# Fitting a minibinder to a DUF1249 protein

How do you cover a patch of aromatic and aliphatic side chains when polar and charged groups lie all around it? Burying hydrocarbon pays, but burying a polar group costs energy unless it finds a partner. This is the problem posed by our target, a DUF1249 domain-containing protein from Rhodanobacteraceae.

Here is the target: MLIHSDSTALPRQSRFGNLMGLYAHNYWSLTRILGPDHLPLGRHQSEGNVGMPVLLDVVERAPYTVEMKLSYAMIDPQSGQLDPSAHIRLYRDARLAEVVTCYFGSRLEHALGRDAPGPKVMRYRLQRNAFFAKWLDYLEHTGHNRFAWKSVPTDPSPPI

And here is the 63-residue minibinder we start from: MASLERLDDEDGNTFRITDDDGESFIVEDIMAIPAPDGYVLVFYFDEDDEPDSIKVKEENIKN

Predicted starting complex, target first:
Amino acid sequence: MLIHSDSTALPRQSRFGNLMGLYAHNYWSLTRILGPDHLPLGRHQSEGNVGMPVLLDVVERAPYTVEMKLSYAMIDPQSGQLDPSAHIRLYRDARLAEVVTCYFGSRLEHALGRDAPGPKVMRYRLQRNAFFAKWLDYLEHTGHNRFAWKSVPTDPSPPI
Amino acid sequence: MASLERLDDEDGNTFRITDDDGESFIVEDIMAIPAPDGYVLVFYFDEDDEPDSIKVKEENIKN
Repeated sequence: MLIHSDSTALPRQSRFGNLMGLYAHNYWSLTRILGPDHLPLGRHQSEGNVGMPVLLDVVERAPYTVEMKLSYAMIDPQSGQLDPSAHIRLYRDARLAEVVTCYFGSRLEHALGRDAPGPKVMRYRLQRNAFFAKWLDYLEHTGHNRFAWKSVPTDPSPPI
Repeated sequence: MASLERLDDEDGNTFRITDDDGESFIVEDIMAIPAPDGYVLVFYFDEDDEPDSIKVKEENIKN
């Protein structure tokens, strides 16, 4: 049985209310931060200007897609997890970047509500990608750019 | 000084932000990331549905 609700077209939103526009914006933000090749396979670290180092782990590269994980280089001592962290899928042929999953604000994680079917599911995805855009803006402003990345040894961390 | 308080509502998605001038407003759905010096950077949608941010000291966040 196939039931789907199609809510993709209808009302046009603010500039951050269009999911495809967010995907495109985030692609170009990542291109500025990581460089046009989006870093080679492996783990990389950028120190930035304010003492908040960032990890970027390129997990898989296919001809037109890249899977990566972005996080601060600090582990939350309560959860043992990197916080914030995001799994990003880059579609290099389409020039889109999507946040597939993320863990933000473990101190506030339960506030995000993960059981919002229907219209809330759409807004939830829109929110995550809009806030990701703000996170990338902050990273750019705090010294993370294409020249800041160094390869680092892979350290075993819990899965994101 | 700025503060963030989670409100007790059905969805758990509503918060009160109080800015440095003491002005308060209600927002839904936030993201919080660490910032230096014991601050948290809070992202939220303003009344025009534009994403915005505010720095809040961790001690002024009520979970």

Every structure and outcome that follows is a computed prediction, and none comes from an assay. Each candidate makes one or more swaps in the best binder so far, which we call the reference.

## 1. M31L

Binder M31, on strand 4, rests against the target's aromatic cluster of F104, F131 and W135. With leucine there, predicted affinity falls, and we keep the starting design.

L31 holds those contacts and adds target P84. But the binder shifts, its F43 leaves target W135, and its P34 replaces P36 against target M52. The rearrangement may cost more than leucine gains.

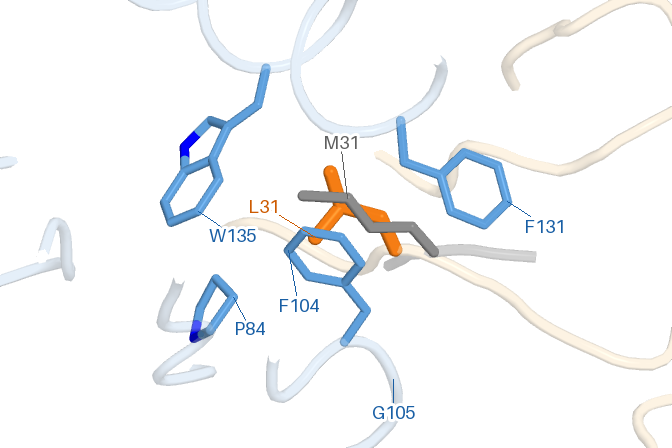
M31L near target P84, F104, F131 and W135, with the old side chain gray, the new one orange and target residues blue. In every panel, a dashed line is a polar contact in that particular model; the text counts only contacts that most of the models share.

## 2. M31R + Y44V

Again we swap the methionine in the aromatic cluster, along with binder Y44, which grazes target F131 from strand 5. The pair is predicted to be severely damaging.

No reliable binding arrangement emerges. Burying arginine's charge among hydrophobic rings is a plausible cause, although valine may contribute.

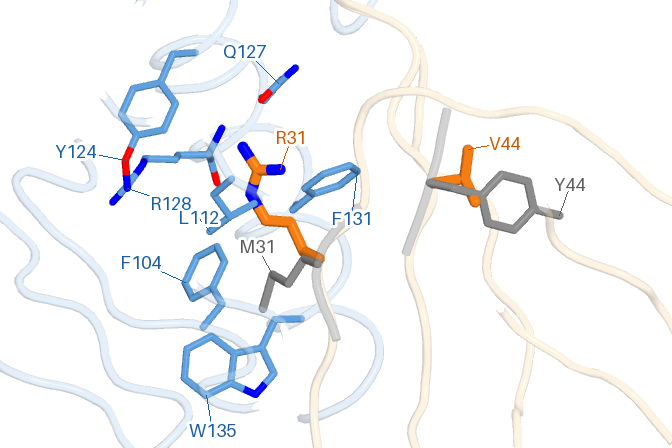
M31R + Y44V laid onto the reference pose, near target F104, F131 and W135.

## 3. D29N + D49G + E58I

In the binder's loops, D29 touches target Q127 and E58 forms a salt bridge with target R107. Binder D49, on strand 6, has no steady partner. This candidate comes out ahead in the prediction and becomes the reference.

N29 hydrogen-bonds to target Q127 and touches F131, while G49 and I58 make no lasting contact. The binder moves, gaining hydrogen bonds to the backbone of target F104 and G105 and a salt bridge to R123, but shedding some hydrophobic contacts. A neutral amide may suit the cluster's edge better than a carboxylate, though we cannot separate the swaps.

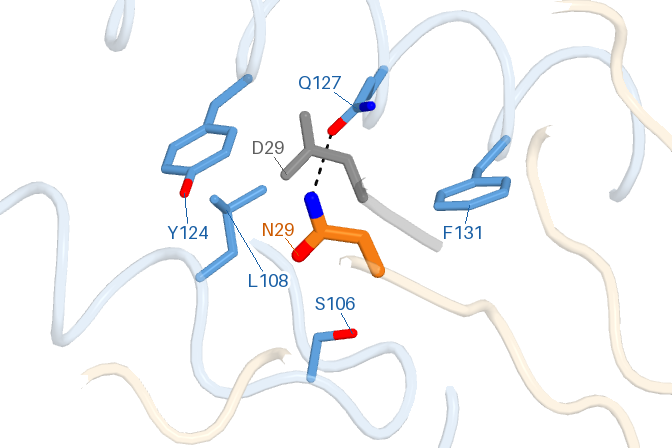
D29N near target L108, Q127 and F131.

## 4. I30T + A35I + G49D

The binder's loop residue I30 makes a backbone hydrogen bond to target S106, its A35 brushes target Y138, and its G49 has no regular contact. The calculation strongly disfavors this combination.

There is no dependable pose to inspect. Threonine might unsettle the loop, or isoleucine might crowd strand 4, but both are guesses.

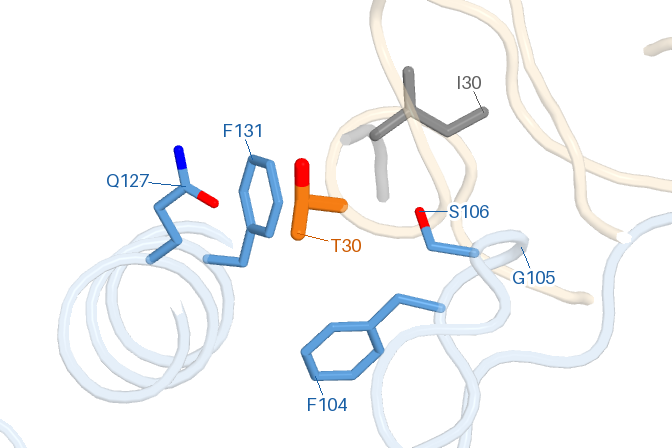
I30T superimposed on the reference pose, near target F104, G105 and S106.

## 5. M31L

In the current reference, binder M31 still lies against target F104, F131 and W135. Swap it for leucine and predicted affinity rises, so we carry L31 forward.

Leucine again reaches target P84. This time the binder stays in place, its I58 meets target Q78 and S79, and its I61 meets target L82. The same swap lost in candidate 1, so the branched side chain apparently needs the setting that candidate 3 provides.

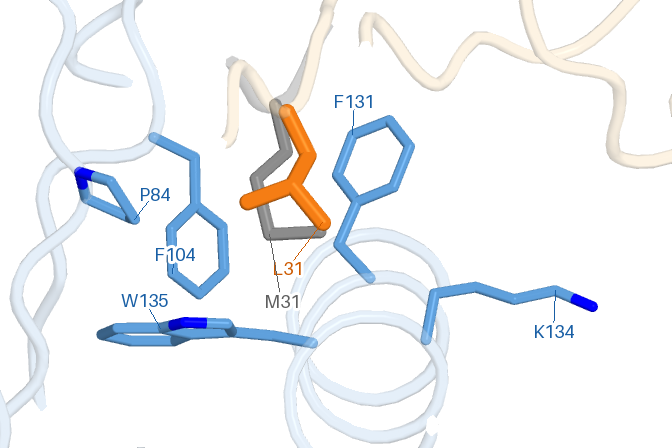
M31L among target P84, F104, F131 and W135.

## 6. D11Y + L41H + F43L

Binder D11 touches target A111 from a loop. On strand 5, L41 meets target Y138, and F43 meets target F131 and K134. The swaps are predicted to be tolerated, with no real gain, and the reference stands.

H41 and L43 keep the same partners, Y11 only skims target A111, and binder E28 gains a hydrogen bond to target Y124. The preserved packing may explain the tolerance.

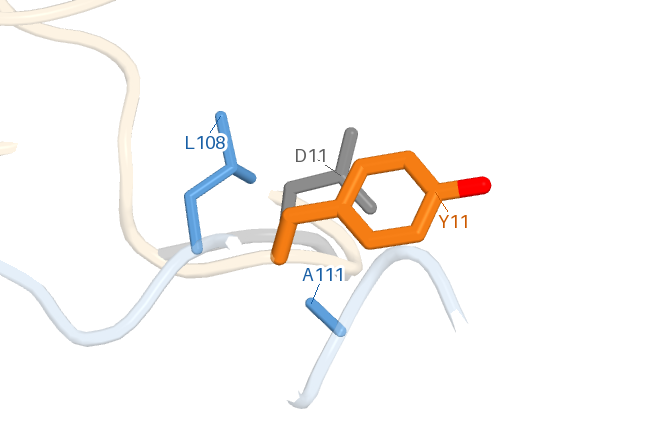
D11Y beside target L108 and A111.

## 7. G49D

Binder G49, on strand 6, has no steady contact with the target. Restoring aspartate leaves predicted affinity about level, so glycine stays.

D49 does form a salt bridge with target R123. Perhaps the attraction only repays the cost of stripping water from both charges.

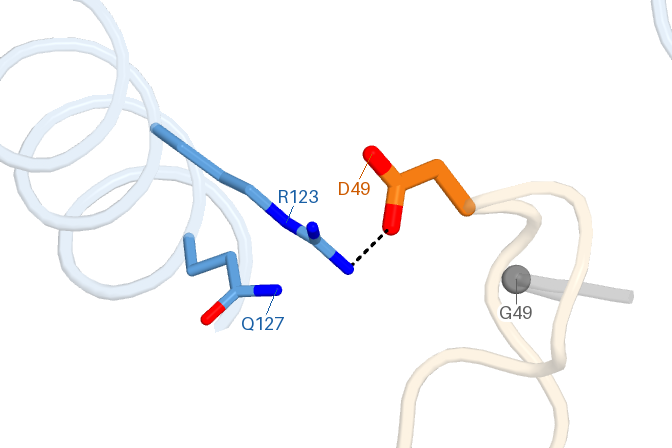
G49D near target R123 and Q127.

## 8. L4R + D11E + L31S

Binder L4, on strand 1, grazes target L82, binder D11 touches target A111, and binder L31 sits against target P84 and the aromatic cluster. Predicted affinity falls sharply.

R4 and E11 find no stable partners. S31 keeps target F104 and F131 but loses P84 and W135, and as the binder shifts, its hydrogen bonds to target G105 and Q127 break. Serine is probably too small and polar for this spot, though it does not act alone.

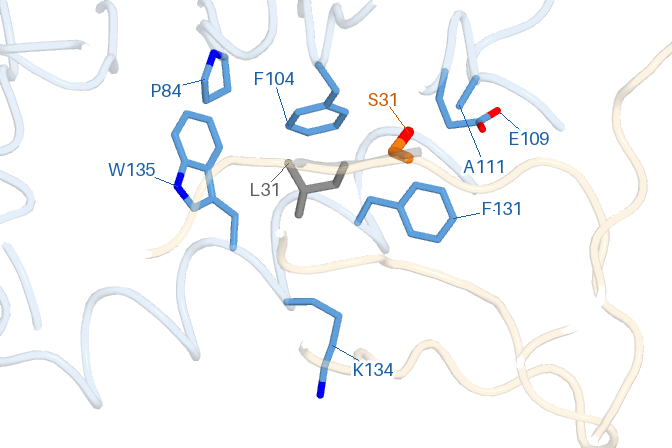
L31S with target P84, F104, F131 and W135.

## 9. P36W + F45S + I58L

Binder P36 meets target V50, binder F45 lies across target Q127, A130 and F131, and binder I58 touches target Q78 and S79. This candidate comes out far behind in the prediction.

The binder cannot be placed with confidence. Serine gives up a broad face against the target helix, and tryptophan adds considerable bulk to strand 4, so either could be responsible.

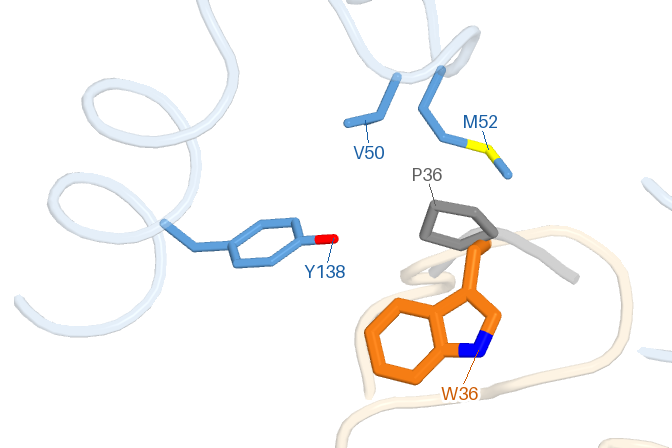
P36W laid onto the reference pose, near target V50, M52 and Y138.

## 10. P34F + L41Y + I61T

Here binder P34 contacts target Y72 and D83, binder L41 contacts target Y138, and binder I61 contacts target L82. The set is predicted to be highly damaging.

No trustworthy complex results, so contacts cannot tell us why. The larger rings may not fit, and threonine offers less hydrocarbon than isoleucine.

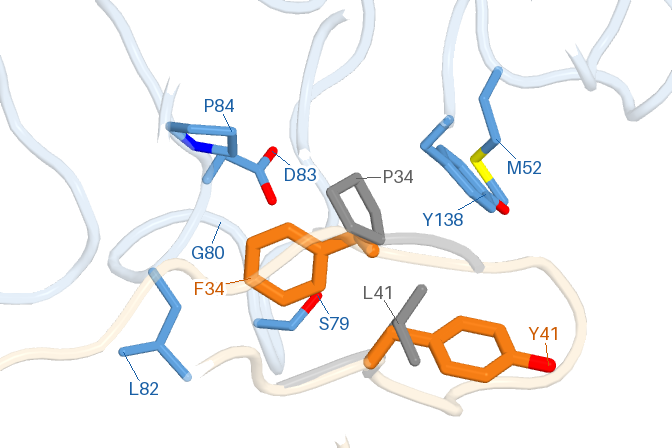
P34F + L41Y overlaid on the reference pose, near target D83, P84 and Y138.

## 11. F15L + N29Q + P51I

On strand 2, binder F15 touches target S106. Binder N29 hydrogen-bonds to target Q127 beside L108 and F131, and binder P51 leans on target K134. These swaps are heavily disfavored by the calculation.

The binding geometry is left uncertain. Glutamine's extra methylene could misplace the amide, but the other swaps remain suspects too.

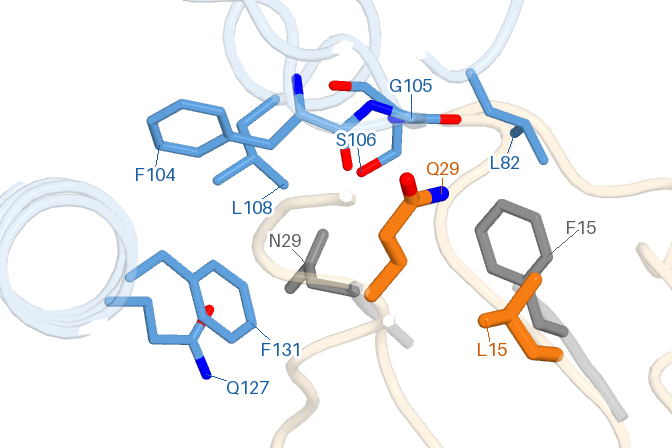
N29Q + F15L placed on the reference pose, near target S106, L108, Q127 and F131.

## 12. L31M + I58L

Binder L31 touches target P84 and the aromatic cluster, while binder I58 touches target Q78 and S79. Predicted affinity drops, and the reference holds.

M31 loses target P84, L58 loses target Q78, and binder I61 comes away from target L82. This undoes much of what candidate 5 gained, suggesting that shape matters even among similar hydrophobic residues.

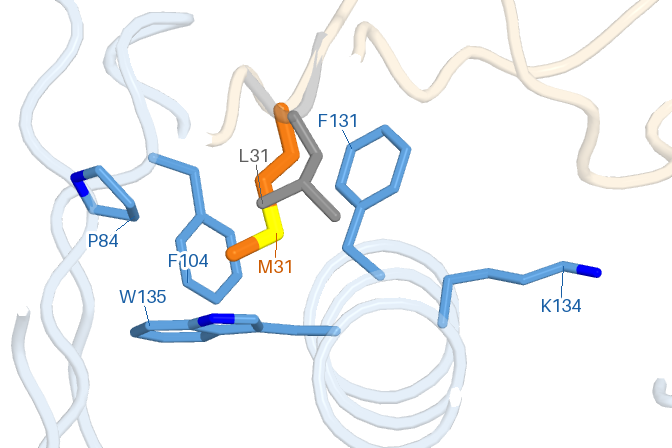
L31M amid target P84, F104, F131 and W135.

## 13. E50K + P51L

On the binder's strand 6, E50 has no steady partner and P51 rests on target K134. The pair is predicted to be advantageous and gives us a new reference.

L51 keeps target K134 and extends to F131, while binder R6 gains a hydrogen bond to target Y103. Wider coverage of the cluster is a likely reason. K50 makes no lasting contact, but its reversed charge could also matter.

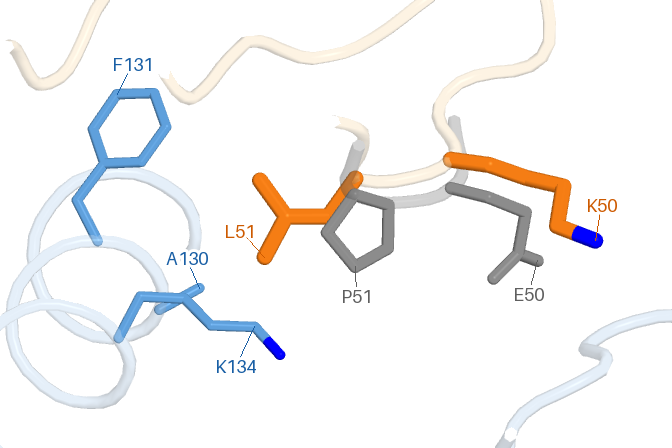
E50K + P51L near target A130, F131 and K134.

## 14. I30K

Binder I30 now lies against G105 in a target loop. With lysine in its place, predicted affinity falls steeply.

No credible pose remains, and here a single swap is responsible. The position probably needs hydrophobic bulk, whether for the interface or for the binder's own fold. That would also fit the threonine of candidate 4.

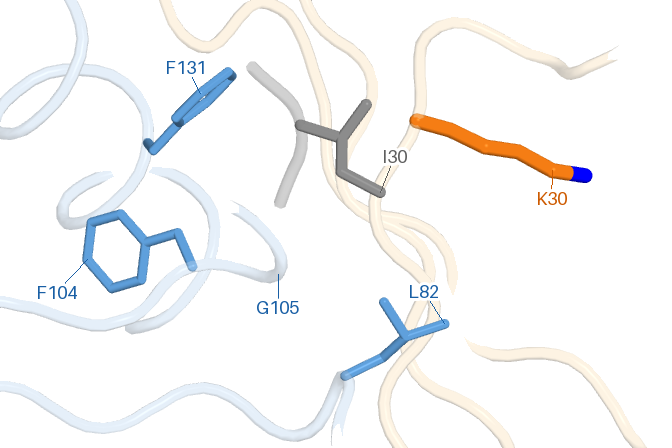
I30K laid onto the reference pose, near target L82, F104 and G105.

## 15. A32L + L51F

Binder A32, on strand 4, touches target L82, and binder L51 spans target F131 and K134. The calculation disfavors the pair, so we keep neither.

L32 touches target G105 and makes a backbone hydrogen bond with F104. However, F51 misses target F131, binder I61 and N63 leave target L82, and the hydrogen bond to target Y103 disappears. The added bulk seems to displace more than it contributes.

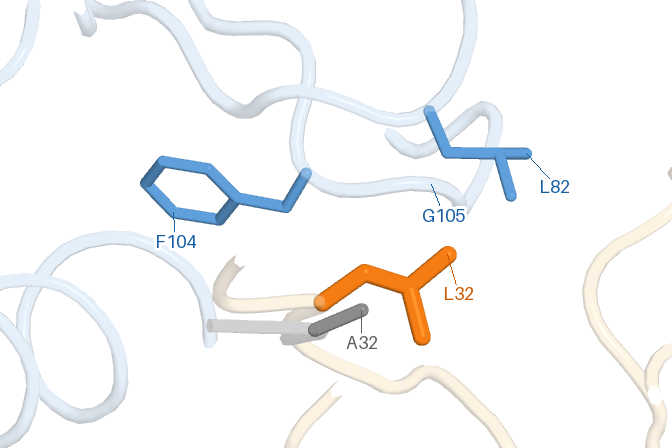
A32L beside target L82, F104 and G105.

## 16. F15K + N63T

Binder F15 lightly brushes target L82, G105 and S106. The binder's terminal N63 hydrogen-bonds to target Q81 and touches L82. This candidate comes out behind in the prediction.

K15 only grazes target G105, T63 has no steady partner, and binder R6 loses its hydrogen bonds to target Y103 and G105. These polar losses probably outweigh a new contact between binder I33 and target Y72.

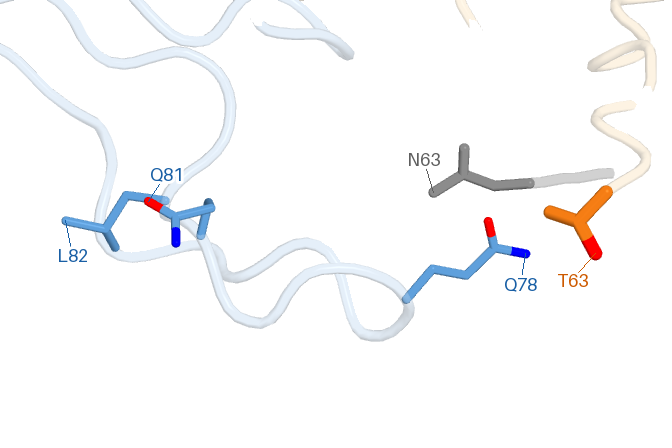
N63T near target Q78, Q81 and L82.

## What this target asks of a binder

The best design overall is candidate 13, which carries D29N + M31L + D49G + E50K + P51L + E58I. It comes out far ahead of the start in the prediction, with a confidently modelled interface.

Its sequence is: MASLERLDDEDGNTFRITDDDGESFIVENILAIPAPDGYVLVFYFDEDGKLDSIKVKIENIKN

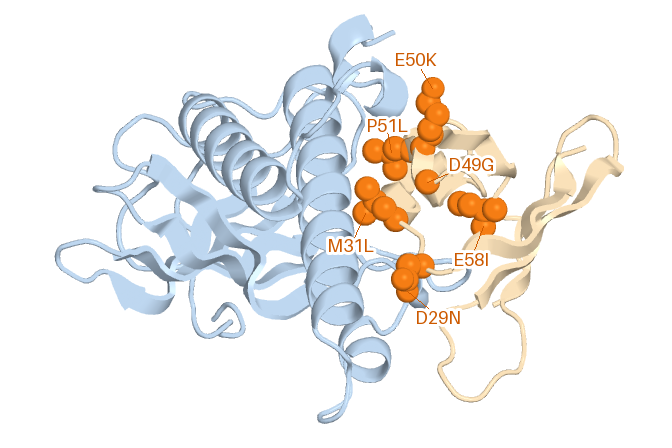
The whole final complex, with the target pale blue, the binder pale orange and side chains that differ from the start as orange spheres.

The predictions favor a hydrophobic center built on binder strands 4 to 6. In this pose, leucine at binder position 31 suits target P84, F104, F131 and W135. Binder F43, F45 and L51 gather around target F131, while binder I33 and L41 cover target Y138. Positions 41 and 43 show some latitude, accepting histidine and leucine together.

Around that center, the favored designs pair polar groups precisely: binder N29 with target Q127, binder R6 with target Y103 and G105, and binder N63 with target Q81. They also keep isoleucine at binder positions 30, 58 and 61, against the target's loops and L82.

The calculations argue most directly against lysine at binder position 30. From combined swaps, they also caution against charged or small polar residues at 31, losing the ring at 45, and extra bulk at 32, 34 and 36. An added salt bridge need not raise predicted affinity, and a swap that is disfavored in one pose can be favored in another.